A nanobody against 2-amino-4-hydroxy-6-hydroxymethyldihydropteridine diphosphokinase from Moraxella

The surface covered by this nanobody consisted of one face of a helix, the strand next to it and the loop that follows. It offered a mixture of hydrophobic side chains, polar and acidic groups, and exposed backbone. Nothing here rests on a binding experiment, since every structure and every effect was computed.

Target sequence: MTDGQVERLVIALGSNHQADTAFACALHKLNELGEIQLSQVVMGRDFTGRSQRVYHNACAYIVLTKSMQYTDIEQLLKQIERDCGRNPAKKCAEYDYEVAMDLDILAVFADDKWQMNPARLPLKSHDLSGVKEVAGFLLA

Starting nanobody: QVQLQESGGGLVQPGGSLRLSCAASGTISGSYLLGWYRQAPGKERELVASILKGGTTFYAESVEGRFTISRDNVKNTLYLQMNSLKPEDTAMYYCRDFNRNSWGQGTQVTVSS

Modelled complex:
Amino acid sequence: MTDGQVERLVIALGSNHQADTAFACALHKLNELGEIQLSQVVMGRDFTGRSQRVYHNACAYIVLTKSMQYTDIEQLLKQIERDCGRNPAKKCAEYDYEVAMDLDILAVFADDKWQMNPARLPLKSHDLSGVKEVAGFLLA
Amino acid sequence: QVQLQESGGGLVQPGGSLRLSCAASGTISGSYLLGWYRQAPGKERELVASILKGGTTFYAESVEGRFTISRDNVKNTLYLQMNSLKPEDTAMYYCRDFNRNSWGQGTQVTVSS
Repeated sequence: MTDGQVERLVIALGSNHQADTAFACALHKLNELGEIQLSQVVMGRDFTGRSQRVYHNACAYIVLTKSMQYTDIEQLLKQIERDCGRNPAKKCAEYDYEVAMDLDILAVFADDKWQMNPARLPLKSHDLSGVKEVAGFLLA
Repeated sequence: QVQLQESGGGLVQPGGSLRLSCAASGTISGSYLLGWYRQAPGKERELVASILKGGTTFYAESVEGRFTISRDNVKNTLYLQMNSLKPEDTAMYYCRDFNRNSWGQGTQVTVSS
């Protein structure tokens, strides 16, 4: 990713365990960083077949109040995942996998340009509608 | 686009109460996240309360226990009940629909003796 100061970002939110609580927690904490535009939340089954739980997915476009280094954002998102996730451990059976709160950086705006996160390409199907909704210019 | 209009602001004494309303020109039943922001003079706008479609709420620490957010999807209205008001609650209050990226014009709340 970039060494520049990130001014805006697009993230993916995902949860298959107590998703309303996890989303509310995560969105509140993310809103402390800047202004958020949120996509509709979509629900679906785990495409990997590893869980019978329903996933909740959305994307958020965030304008940071103060620009930040990319690595600081990564660290902060990890902390939010921990704070808003109820289950950090392996309480799940191998075929009943819990995802309490996932926050993934899809793209950042730094150095006067948008930059896609190569670790998240190609975009997952459950993120496409959310990205189209809040950051459709990235799909061109 | 949905238009939002706040009302219910005014001048109130410390310890008093106000109920803010935010009327939407269209349906809010499909909006996942709604919230109330405030902006005091010389400060940045801050989120004070939010509510999910399912009813889960979150509050800034400065207002928790004193403010209550609610939504009425039939009337397409978002509310903020503000109790035990303090001078530091003085601000312009805005409602927001996070999904439609819509803001209201604001309603002034002034807490002064």

Residues are numbered sequentially along each chain, without an antibody numbering scheme. The target's helix spanned roughly A19 to N31, its strand E35 to L38, and its loop S39 to V41. At the start, the binder's CDR2 lay on the helix, CDR3 ran along the strand, and CDR1 bridged the two. All mutations were in the binder, and each variant was built on the running best and compared with it.

Y59L, in CDR2, was predicted to be neutral. The tyrosine had only grazed the target's H28, and leucine made no lasting contact, so the position appeared to contribute little. The starting design remained the running best.

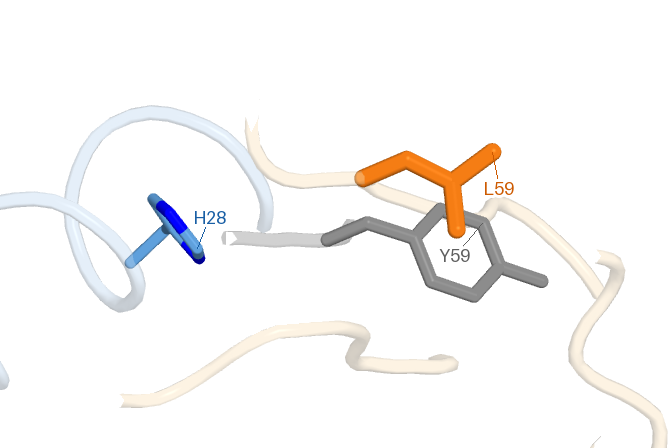
Y59L beside the target's H28, with the old side chain in gray, the new one in orange and target residues in blue. The close-ups each come from a single predicted structure, whose polar contacts are dashed; the text follows the consensus of the predictions, so the two can differ.

L33Y, in CDR1, was expected to enhance affinity greatly. Leucine had packed against the target's L27 and L38, and tyrosine kept that packing while adding a hydrogen bond to N31. A ring tipped with a hydroxyl seemed well suited to a hydrophobic patch with an amide at its edge. Although the binder's F58 lost contact with the target's A24 and C25, this variant became the running best.

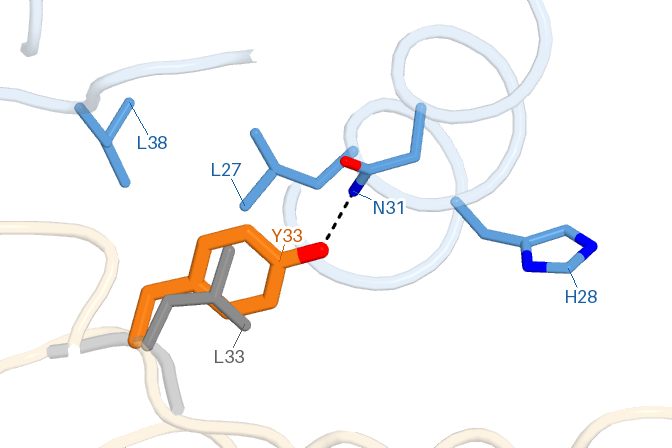
L33Y with the target's L27, H28, N31 and L38.

Y32W+Y33I+R96N was predicted to be very harmful and was dropped. In the running best, Y32 hydrogen bonded to the target's D20 and packed on F23, L38 and V41, Y33 reached N31, and R96 in CDR3 bonded to the backbone of I36. The variant could not be placed reliably on the target. Both hydroxyls and the long arginine went at once, so no single mutation could be blamed.

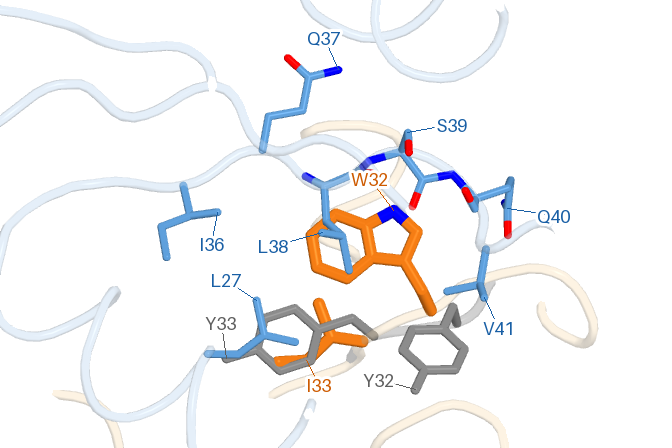
Y32W and Y33I, laid onto the earlier design's pose, near the target's L27 and I36 to V41.

F98T, in CDR3, was expected to give a weaker binder and was not kept. Threonine preserved the backbone-to-backbone hydrogen bond with the target's L38 and added packing on I36, Q37 and L38, while the binder's Y33 lost its contact with L38. The contacts did not clearly explain the decline, though a β-branched residue may have fitted the space differently from the ring.

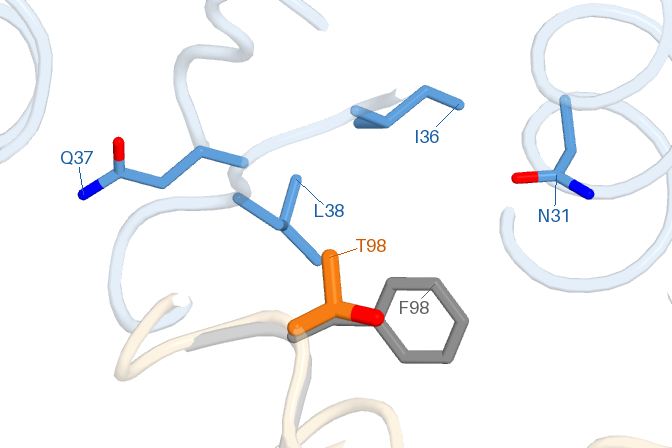
F98T with the target's N31, I36, Q37 and L38.

L52F+G54K+N99L was predicted to be strongly deleterious and was discarded. In CDR2, L52 had rested on the target's D20, F23 and A24, with G54 just brushing D20. In CDR3, N99 had bonded to the backbone of L38 and S39. No dependable model of the complex emerged. Crowding at the helix or the loss of a polar side chain at 99 could have been responsible.

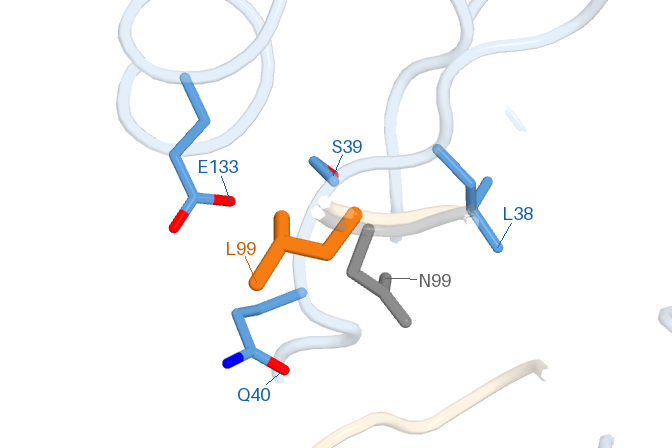
N99L with the target's L38, S39, Q40 and E133.

F58Y, in CDR2, was predicted to be helpful. The ring still packed against the target's H28, and tyrosine added a hydrogen bond to it, plausibly a good match for a side chain that is both aromatic and polar. It joined L33Y in the running best.

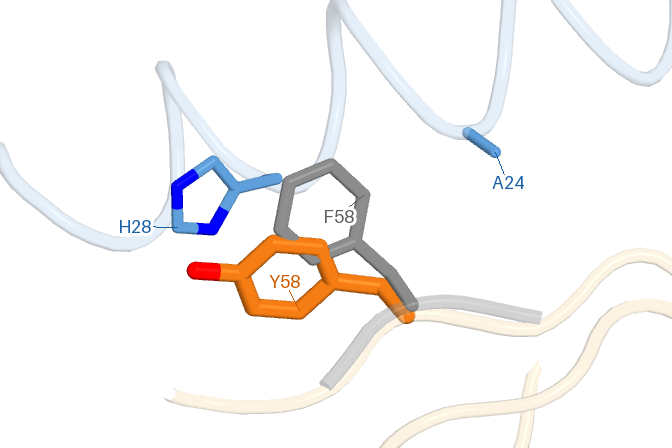
F58Y with the target's A24 and H28.

F98V was expected to reduce affinity sharply and was set aside. Valine packed on the target's Q37, but the backbone hydrogen bond to L38 disappeared. Together with the threonine result, this suggested that small branched side chains sat poorly here, and that the side chain could influence how the main chain met the strand.

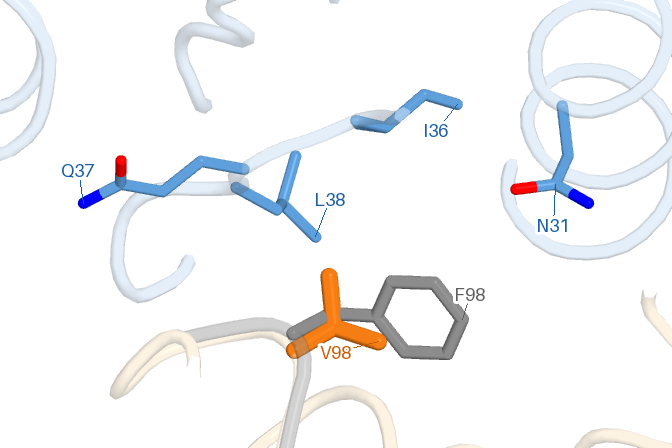
F98V with the target's N31, I36, Q37 and L38.

Y33L+T56S+F98L was expected to be a much weaker binder, leaving the running best unchanged. It removed the hydroxyl that reached the target's N31, trimmed a CDR2 threonine that packed on A24, and replaced the ring at 98. Its position on the target was uncertain. Undoing L33Y probably contributed, but the three effects could not be separated.

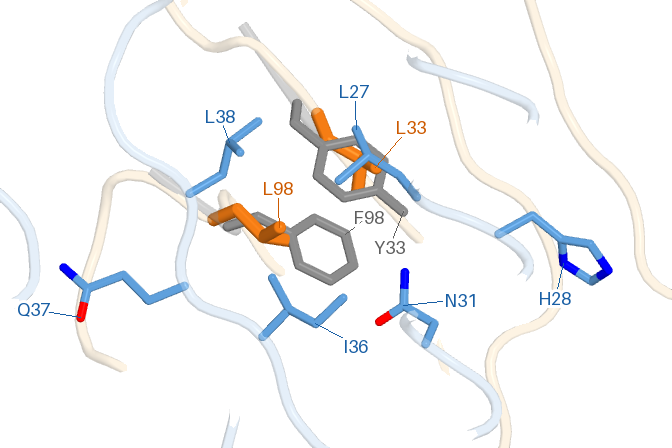
Y33L and F98L, laid onto the earlier design's pose, near the target's L27, H28, N31 and I36 to L38.

L52V+N99H+R100T was predicted to be harmless, though no improvement, and was not adopted. Valine kept the contacts with the target's D20 and A24 but gave up F23. Histidine kept the bond to the L38 backbone and exchanged the one to S39 for one to Q40. Neither residue at binder position 100 held a steady contact. Elsewhere, the binder's F98 gained packing on N31 and its Y32 lost L38, so gains and losses may have balanced.

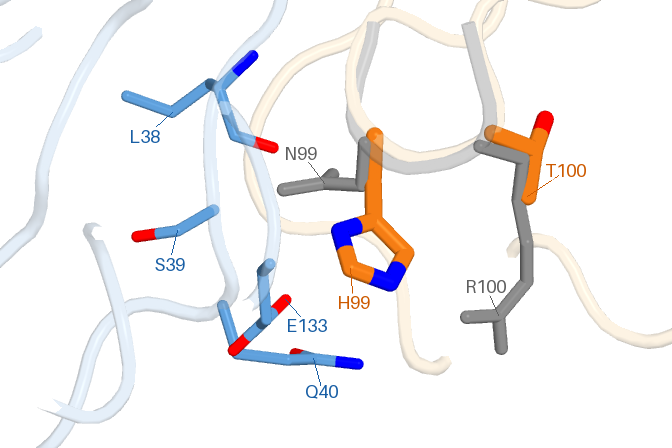
N99H and R100T with the target's L38, S39, Q40 and E133.

Y32T was predicted to be deleterious, and the tyrosine stayed. Threonine hydrogen bonded to the target's Q40 and still touched V41, but lost D20, F23 and L38. It was apparently too short to span the helix and the strand as tyrosine had.

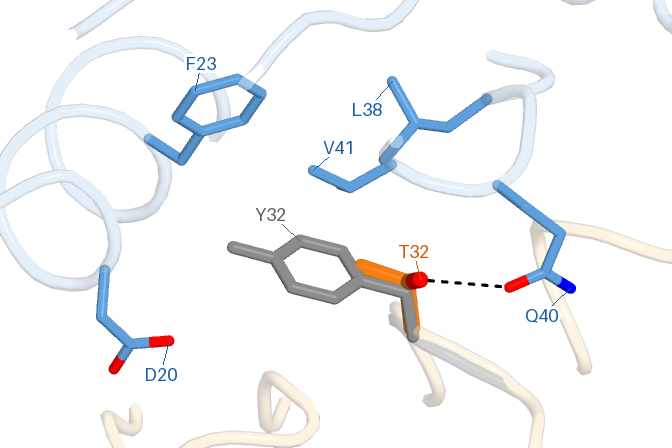
Y32T with the target's D20, F23, L38, Q40 and V41.

G54S was expected to enhance affinity. Where glycine had scarcely met the target's D20, serine formed a hydrogen bond, and the binder's F98 also gained packing on N31. A small hydroxyl donor is a natural partner for a nearby carboxylate, which probably accounted for the gain. The mutation was carried into the running best.

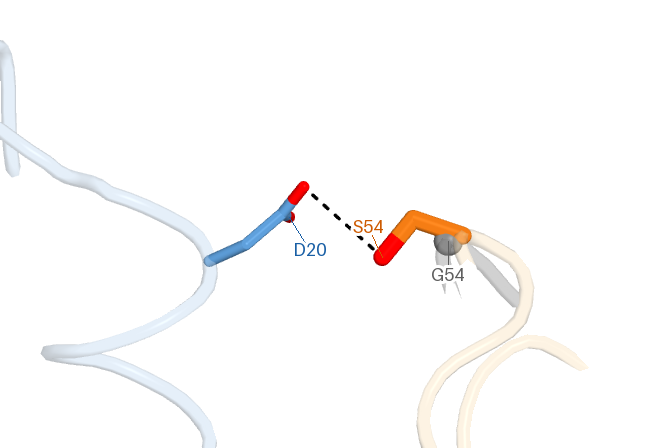
G54S with the target's D20.

S50I+S54H+Y58S, all in CDR2, was predicted to be highly harmful and was rejected. Isoleucine made a new contact with the target's A24, histidine packed on D20 without the hydrogen bond, and serine at 58 bonded to H28 but lost the ring's packing on A24 and C25. Farther away, the binder's R96 lost a salt bridge to E35, its W103 lost a hydrogen bond to E35, and its F98 left I36. These distant losses suggested that the whole binder had shifted.

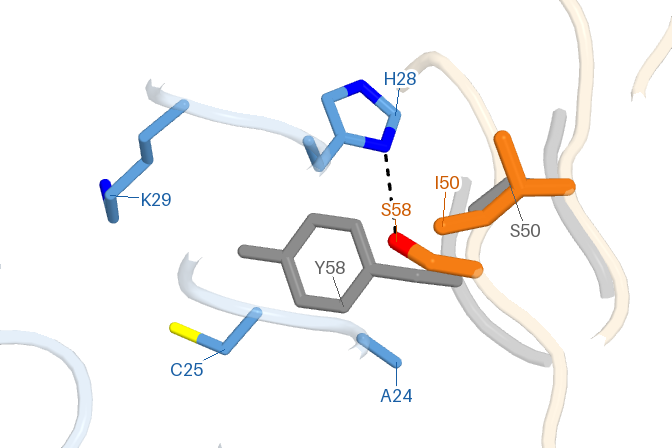
Y58S and S50I with the target's A24, C25, H28 and K29.

T56S, this time alone, was expected to reduce affinity and was not retained. Serine replaced packing on the target's D20 with a hydrogen bond. The binder's Y33 gained contact with I36, and its Y58 bonded to H28, but Y58 came away from A24 and C25 and the salt bridge from R96 to E35 was lost. Threonine's methyl group may have helped seat CDR2 in a way that extra hydrogen bonds could not replace.

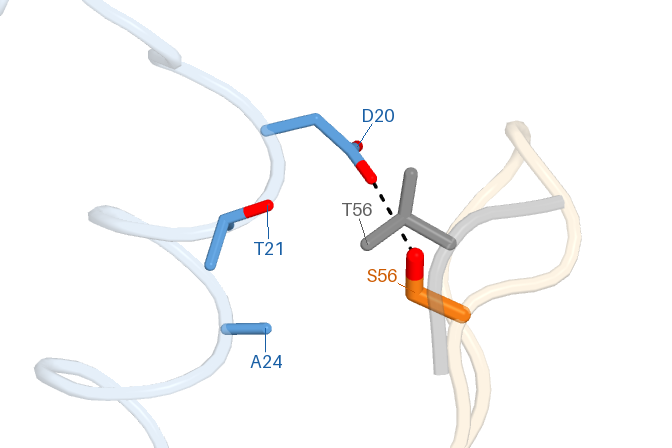
T56S with the target's D20, T21 and A24.

L52V+N99H+N101G was predicted to be beneficial and became the running best. Valine covered the target's D20 and A24 as leucine had. Histidine kept the bonds to the L38 and S39 backbone and added packing on L38 and Q40, while glycine gave up a contact with Q37. The binder's Y33 gained a bond to the H28 backbone, although its Y32 lost L38 and its F98 lost I36. Glycine may have let CDR3 settle differently, but the earlier variant containing L52V+N99H also carried R100T and lacked G54S, so N101G could not be singled out.

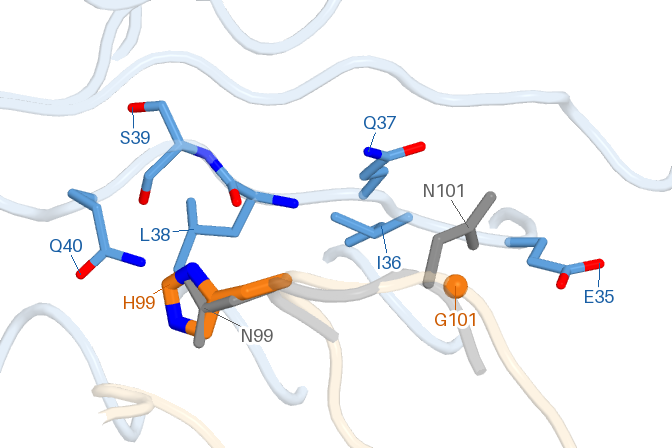
N99H and N101G with the target's E35 to Q40.

S50K was expected to give a far weaker binder and was abandoned. Serine had only lightly touched the target's A24 and H28, yet with lysine no convincing arrangement of the complex was found. There was probably too little room against the helix for a long, charged side chain.

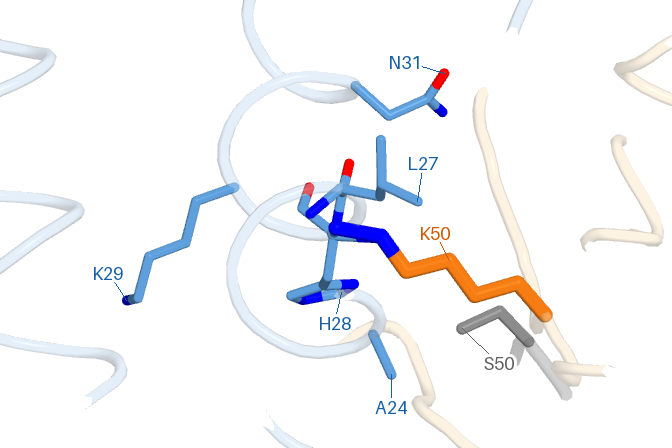
S50K with the target's A24, L27, H28, K29 and N31.

Y33F was predicted to be harmful, so tyrosine was retained. Phenylalanine still packed on the target's L27 but lost L38 and the hydrogen bonds to N31 and the H28 backbone. A new backbone bond from the binder's L47 to H28 did not compensate. Since only the hydroxyl had been removed, that group appeared to be an important part of tyrosine's advantage.

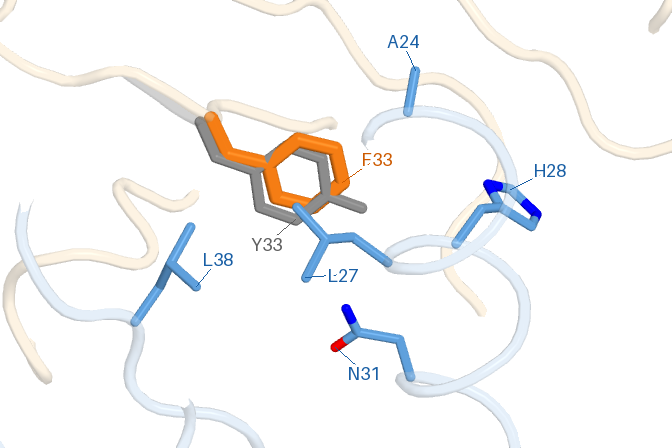
Y33F with the target's A24, L27, H28, N31 and L38.

The best design overall carried L33Y+L52V+G54S+F58Y+N99H+N101G. It was expected to be a much stronger binder than the starting nanobody, and its interface was modelled with confidence.

Final nanobody: QVQLQESGGGLVQPGGSLRLSCAASGTISGSYYLGWYRQAPGKERELVASIVKSGTTYYAESVEGRFTISRDNVKNTLYLQMNSLKPEDTAMYYCRDFHRGSWGQGTQVTVSS

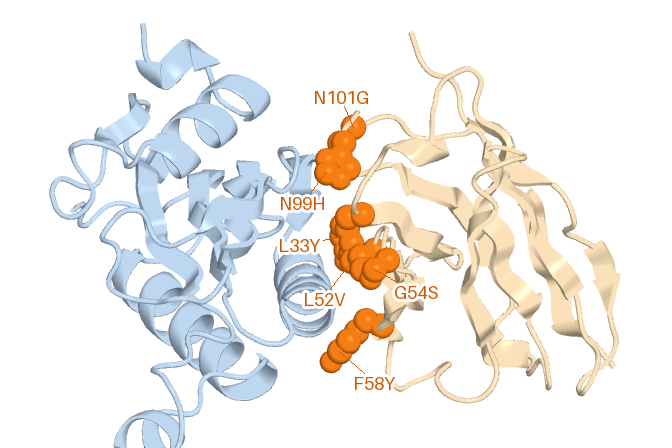
The whole final complex, with the target in pale blue, the binder in pale orange and the side chains that differ from the start as orange spheres.

Overall, the predictions favored tyrosines at binder positions 32, 33 and 58. Y32 linked the target's D20 to F23 and V41, and Y33 covered L27 and L38 while bonding to N31 and the H28 backbone. Y58 lay on A24, C25 and H28, although its hydrogen bond did not persist in the final model. Around the target's D20, the predictions favored serine at 54, threonine at 56 and leucine or valine at 52. Along the strand, they favored phenylalanine at 98, whose backbone paired with L38, and histidine or asparagine at 99 to bond with the target's backbone. The binder's R96 and W103 held E35, and its framework residues Y37 and L47 met N31, though none of these was mutated alone. Positions 59 and 100 appeared tolerant, and the best design had glycine at 101. The predictions argued against a long side chain at 50, small branched ones at 98, shortening 32 or 56, and removing the hydroxyl at 33, even when such changes brought new contacts.